Student: The target is the serine/threonine-protein kinase ULK2: MEVVGDFEYSKRDLVGHGAFAVVFRGRHRQKTDWEVAIKSINKKNLSKSQILLGKEIKILKELQHENIVALYDVQELPNSVFLVMEYCNGGDLADYLQAKGTLSEDTIRVFLHQIAAAMWILHSKGIIRRDLKPQNILLSYANHRKSTGSDIRIKIGVIYVKCE

The starting nanobody, numbered sequentially, is: QVQLVESGGGLVQAGGSLRLSCAASGSSISGLVVGWYRQAPGKQREVVATSYISGRTYYADSVKGRFTISRDNDKNTVDLQMNNLKPEDTADYYCRARKFSSASSIYSYWGQGTQVTVSS

Here is the predicted structure of the unmutated complex.
Amino acid sequence: MEVVGDFEYSKRDLVGHGAFAVVFRGRHRQKTDWEVAIKSINKKNLSKSQILLGKEIKILKELQHENIVALYDVQELPNSVFLVMEYCNGGDLADYLQAKGTLSEDTIRVFLHQIAAAMWILHSKGIIRRDLKPQNILLSYANHRKSTGSDIRIKIGVIYVKCE
Amino acid sequence: QVQLVESGGGLVQAGGSLRLSCAASGSSISGLVVGWYRQAPGKQREVVATSYISGRTYYADSVKGRFTISRDNDKNTVDLQMNNLKPEDTADYYCRARKFSSASSIYSYWGQGTQVTVSS
């Protein structure tokens, strides 16, 4: 297990990647049923990534919203920066749409209201997302024992994070 | 730099309550990971409660349901409400804050501590 502050992950638990980072499923070291996403960013790739990383950290530190991926901690190691974030256990919206085919009008309305709520709060902080698409909209199930459409929470992230 | 000063410790009977306060200066506690730790004589310092950046909290099993960590951004304080105190809660209590700096380093700040004694 690799240790990041109060959290840990296995290198085998890779759950996503983006242009500047890899993402692992991890957990709190003391409360092991508390799952987290741990984004690892290599400092060697930081020239362009430093601009994006700084913006992501600033956004996540200042926002607490049910439809925005929560930031728990930031840890720096000699060669890496780690972001410890909320784990979204439902994958992305693109995969959901492909698996479900068509959605009911009610489900579409609920998802659009959640996306609009997230976009509203981002806009109120002076943040405009032009790259929002189903592939970077994440899903989280409120009740892990049962998965129903009414229990799905939309989560907006800054960088693509595919949760299992 | 961030300075932390704890207060609110003292002697209390078992079953009683105390509220510890950690006053921060030199920086806002907003955006910091803040927490309370304790150390009993002859034991290692252990985490009691942590408040993470988004407000998510962690409690040690020994205090869950009895202790509550909270922030007050207006007063720039982090409080620990301790209810139903037990003799086992007797310790020095320390406030800790962690700050991520744009200089690519993380600073950890500790208070000087406040003593809590719970008599049976």

Tutor: All structures and outcomes here come from computation, not experiment.

Student: Do S54→G and R56→E, in CDR2, strengthen or weaken the complex?

Tutor: They weaken it greatly in the prediction, leaving no reliable pose. Originally, S54 hydrogen-bonds to the target's Q64 and L71, while R56 lies against its W34 and Y72, hydrogen-bonding to the latter. Glycine may loosen the loop, and glutamate may suit those rings less than arginine.

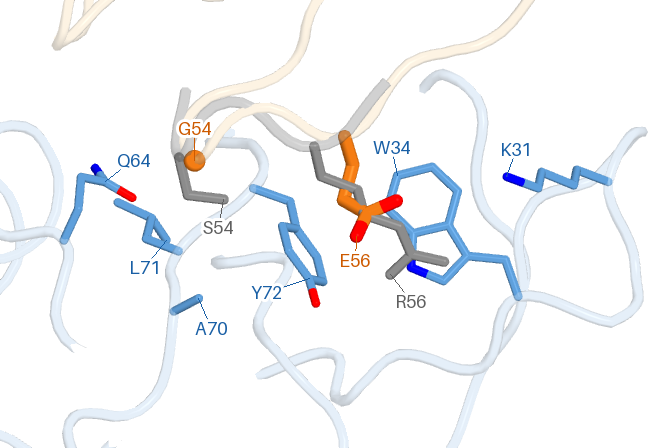
S54→G and R56→E near the target's W34, Q64, L71 and Y72, with old side chains gray, new ones orange and target residues blue. Dashes in these pictures mark polar contacts in a single prediction; the discussion ignores those that don't recur across predictions.

Student: Do G31→E in CDR1 and Y52→L undermine what the incumbent does well?

Tutor: Yes, predicted binding falls sharply and the placement becomes uncertain. G31 only grazes the target, but Y52 hydrogen-bonds to its D6 and H28 and nestles against F7, W34 and Y72. Leucine lacks both ring and hydroxyl, making it the likelier culprit.

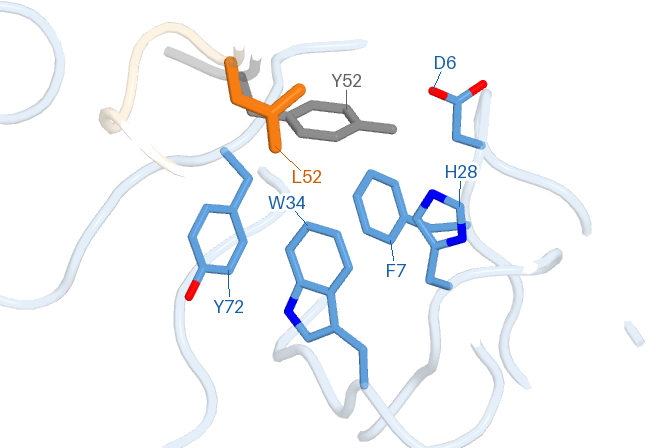
Y52→L overlaid on the earlier pose, beside the target's D6, F7, H28 and W34.

Student: Do G31→K and CDR3's S105→Y cost us any binding?

Tutor: Yes, a large predicted loss, with no dependable pose. G31 just brushes the target's K61 and S105 has no steady partner, so lost contacts don't explain it.

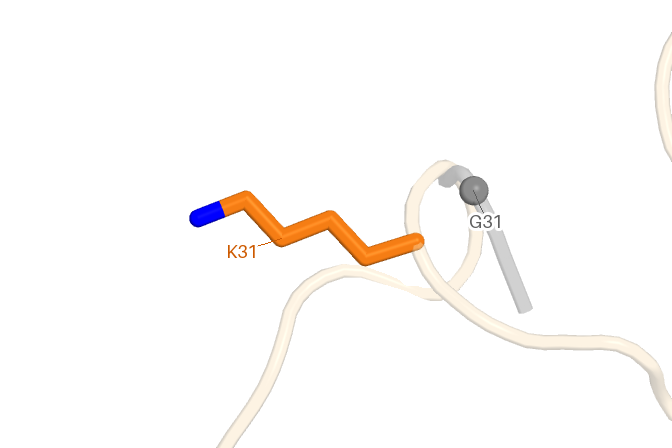
G31→K overlaid on the earlier pose, with no target residue close enough to draw.

Student: Do Y52→E and R56→I strengthen the complex?

Tutor: They are predicted to weaken it severely, and no clear pose emerges. Both original side chains rest on the target's W34 and Y72. Glutamate could also repel its D6, and isoleucine cannot supply arginine's hydrogen bond.

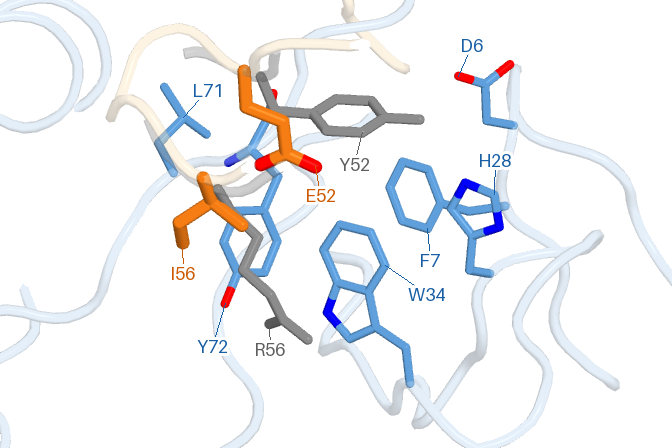
Y52→E and R56→I overlaid on the earlier pose, near the target's D6, W34 and Y72.

Student: Do G31→S and R56→E undermine the incumbent?

Tutor: Yes, heavily; the modelled binder finds no settled position. R56→E has now appeared in two large losses, suggesting that arginine's contact with the target's aromatic rings matters, though the mutation never comes alone.

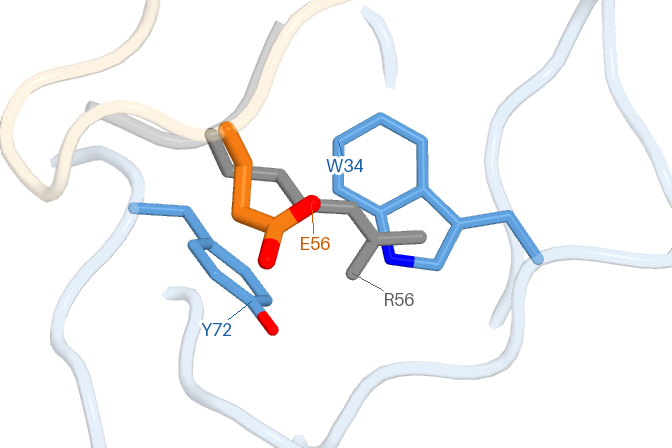
R56→E beside the target's W34 and Y72.

Student: Is there a cost to I53→M and S54→Y in CDR2?

Tutor: A steep predicted one, with the pose left unresolved. I53 fits against the target's K61, L71, Y72 and D73, and its backbone hydrogen-bonds to Y72. Flexible methionine or its bulky new neighbor might disturb that fit.

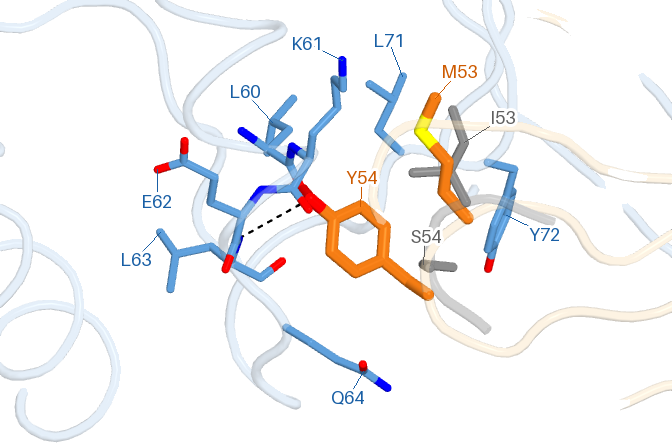
I53→M and S54→Y near the target's K61, Q64, L71 and Y72.

Student: Do I53→L and CDR3's S104→L strengthen or weaken the complex?

Tutor: They strengthen it in the prediction, so this becomes the incumbent. L53 keeps the backbone bond and most of isoleucine's packing. S104 hardly reached the target's E76, whereas L104 rests on its helix residue Q50. The binder's I106 gains a backbone hydrogen bond to E76, while S54 loses its backbone pairing with L71 and R56 its bond to Y72. Added packing may outweigh those losses, but neither mutation is isolated.

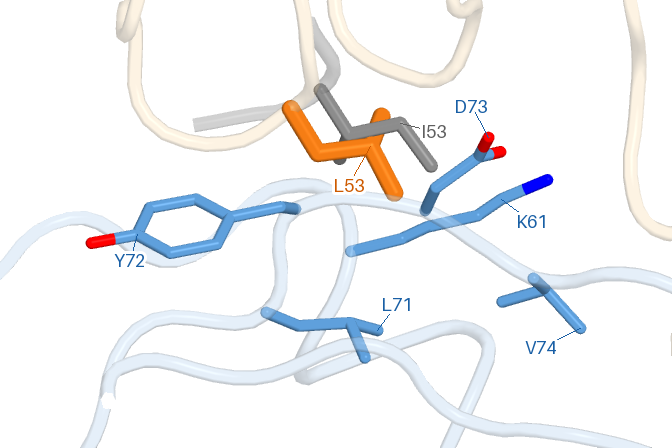
I53→L among the target's K61, L71, Y72 and D73.

Student: Do L104→V and S105→T undermine that?

Tutor: Yes, predicted binding drops, and we keep the incumbent. V104 trades the target's Q50 for L46 and V81, while position 105 still only skims E76. The binder's F100 loses touch with I57, and S54 loses its bond to L71, so the shorter valine may shift how the binder sits.

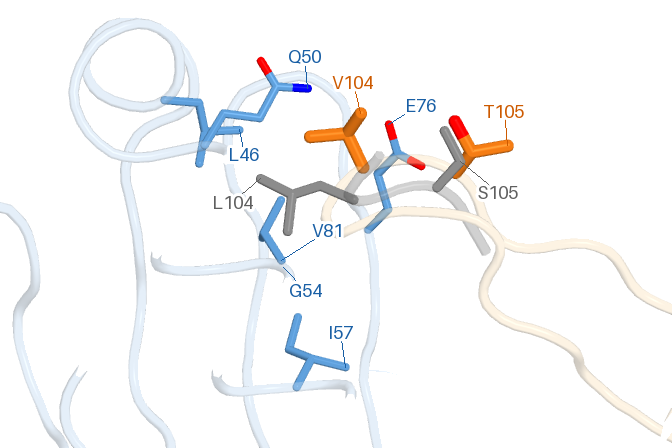
L104→V and S105→T near the target's L46, Q50, E76 and V81.

Student: Do L53→G and CDR3's F100→M cost us anything?

Tutor: A great deal of predicted binding, and any trustworthy pose. F100 covers the target's I57, K61 and V74, next to where L53 sits. Removing leucine's side chain and phenylalanine's ring probably leaves that patch poorly filled.

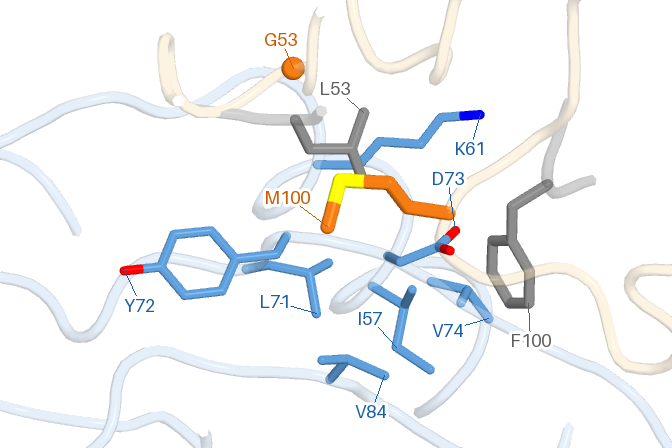
L53→G and F100→M overlaid on the earlier pose, near the target's I57, K61 and V74.

Student: Do CDR1's S30→E and CDR3's I106→L strengthen or weaken the complex?

Tutor: Neither, as predicted, so the incumbent stays. S30 was marginal, and E30 finds no stable partner. L106 packs against less of the target's V74–E76 strand but keeps the backbone bond to E76, while F100 picks up V81, perhaps compensating.

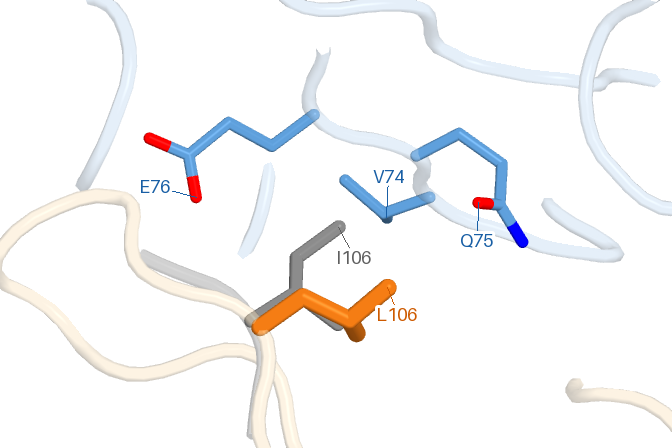
I106→L beside the target's V74, Q75 and E76.

Student: Do T50→N and Y52→W, in CDR2, undermine the incumbent?

Tutor: Yes, the prediction is far worse, without a convincing pose. T50 scarcely meets the target's D6. Tryptophan keeps position 52 aromatic, but is larger and lacks the hydroxyl, so a ring alone may not suffice.

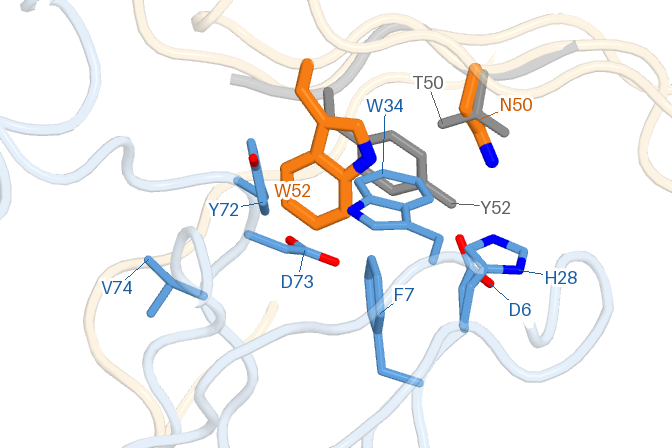
T50→N and Y52→W overlaid on the earlier pose, near the target's D6, H28 and W34.

Student: Do R56→W and I106→F cost us binding?

Tutor: Yes, the expected loss is large and the docking uncertain. Big rings may crowd the places where R56 meets the target's W34 and Y72, and where I106 follows its V74–E76 strand.

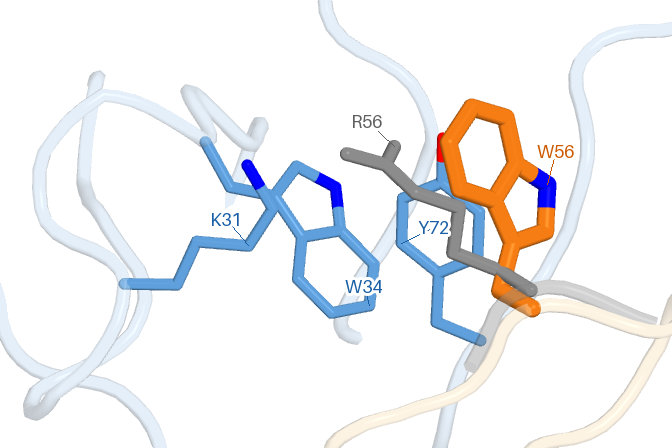
R56→W near the target's K31, W34 and Y72.

Student: What do L53→W and L104→S do to the complex's strength?

Tutor: Predicted strength plunges, and no firm pose remains. Serine presumably surrenders the packing on the target's Q50, but the starting design held a pose with S104. That points toward tryptophan being too large beside the target's L71 and Y72.

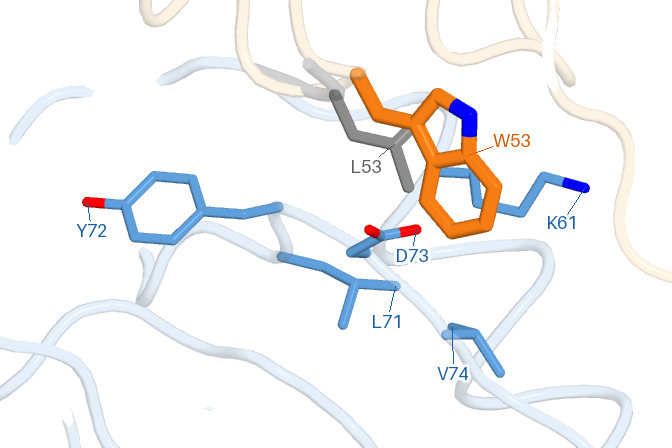
L53→W among the target's K61, L71, Y72 and D73.

Student: Do S54→Y and S105→T undermine the incumbent?

Tutor: No, the variant keeps pace in the prediction, without replacing it. Y54 exchanges serine's bond to the target's L71 for one to the H65 backbone, and leans on Q64, A70 and Y72. Y52 loses its packing on Y72, and T105 stays peripheral. Tyrosine can fit here, which casts suspicion on I53→M in the earlier pairing.

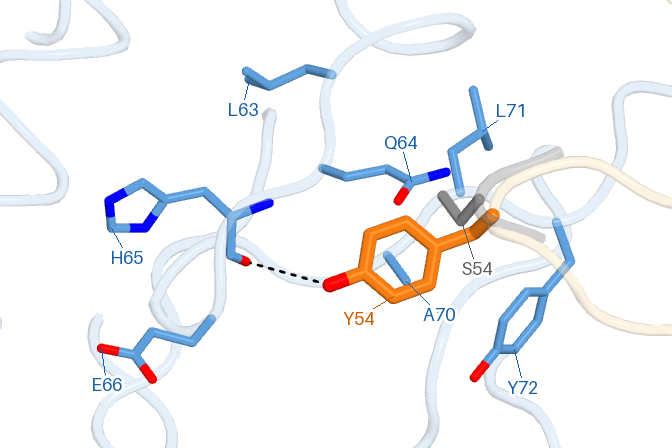
S54→Y near the target's Q64, H65, A70 and Y72.

Student: Do L53→R and L104→S carry a cost?

Tutor: Yes, a major predicted loss, with no credible placement. Besides giving up L104's packing, this puts a positive charge where leucine met the target's L71 and K61, plausibly a poor match for both.

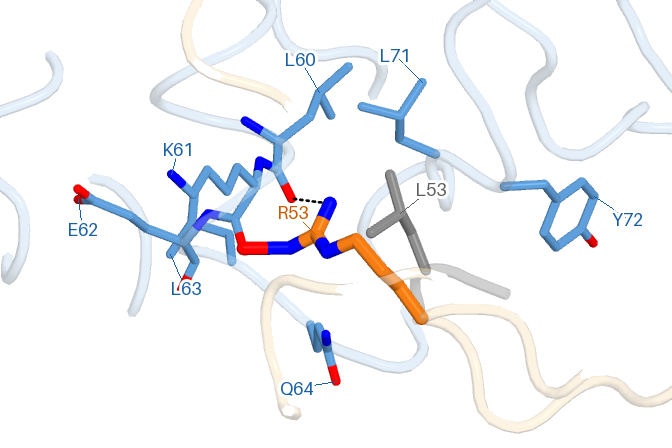
L53→R near the target's K61, L71 and Y72.

Student: Do T50→R and Y58→R, in CDR2, strengthen or weaken the complex?

Tutor: They weaken it drastically in the prediction, leaving the pose in doubt. Y58 lies against the target's H28, Q30 and K31, hydrogen-bonding to Q30. Arginine there could repel that lysine, while R50 may be too bulky despite the nearby acidic D6.

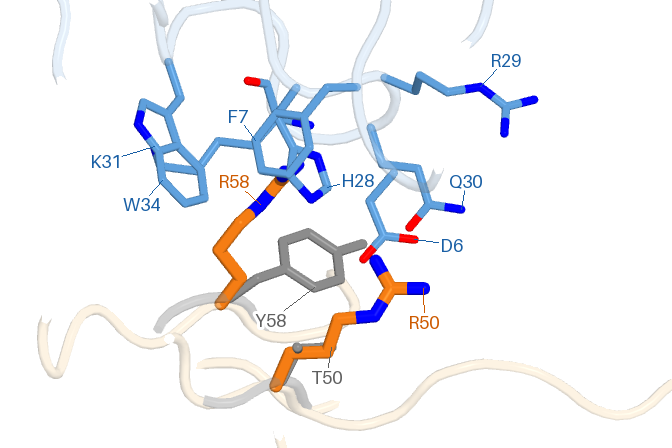
T50→R and Y58→R overlaid on the earlier pose, near the target's D6, H28, Q30 and K31.

Student: Do Y58→F and I106→T undermine what the incumbent does well?

Tutor: No, they are predicted to build on it, and both carry forward. F58 keeps tyrosine's packing without the bond to the target's Q30, so that hydroxyl seems dispensable. T106 gives up isoleucine's packing but hydrogen-bonds its side chain to the target's E76 backbone. L53 also regains D73, and F100 reaches V81. The credit cannot be divided between the mutations.

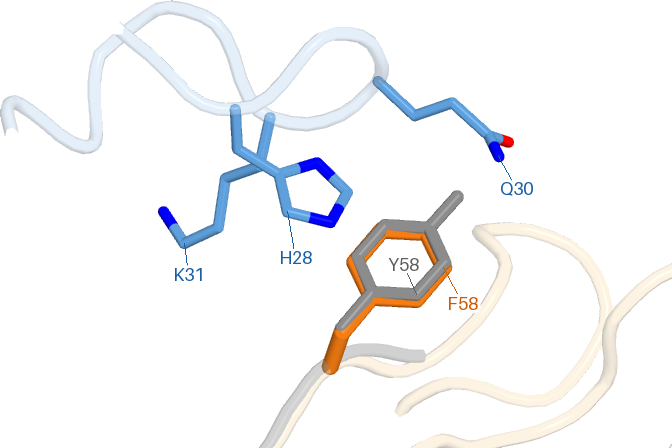
Y58→F beside the target's H28, Q30 and K31.

Student: Which design is best overall?

Tutor: This incumbent, combining I53→L, Y58→F, S104→L and I106→T. Its predicted binding is far better than the start's, with a confidently modelled interface. Its sequence is: QVQLVESGGGLVQAGGSLRLSCAASGSSISGLVVGWYRQAPGKQREVVATSYLSGRTFYADSVKGRFTISRDNDKNTVDLQMNNLKPEDTADYYCRARKFSSALSTYSYWGQGTQVTVSS

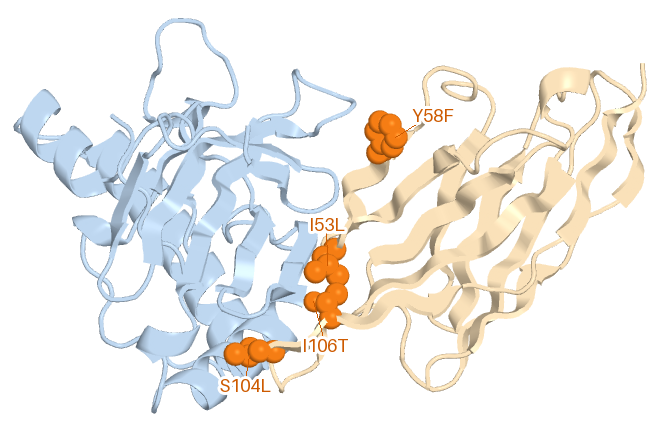
The final complex, with the target pale blue, the binder pale orange and mutated side chains as orange spheres.

Student: What does this target want from a binder?

Tutor: The predictions favor a CDR2 with tyrosine at 52, bonding to the target's D6 and H28 amid aromatic neighbors, and leucine or isoleucine at 53, beside its L71 and Y72. Position 54 accepts serine or tyrosine, each bonding to target backbone. Arginine suits 56, against W34 and Y72, and an aromatic ring suits 58, against H28, Q30 and K31.

In CDR3, they favor F100 on the target's hydrophobic I57, V74 and V81, leucine at 104 reaching Q50, and threonine at 106 bonding to the E76 backbone. The binder's R98, never varied, forms a salt bridge with the target's D73.

Since mutations always come in pairs, the warnings are inferences: avoid replacing the binder's G31, T50, Y52 or R56, putting glycine, methionine, tryptophan or arginine at 53, putting arginine at 58, or shrinking L104.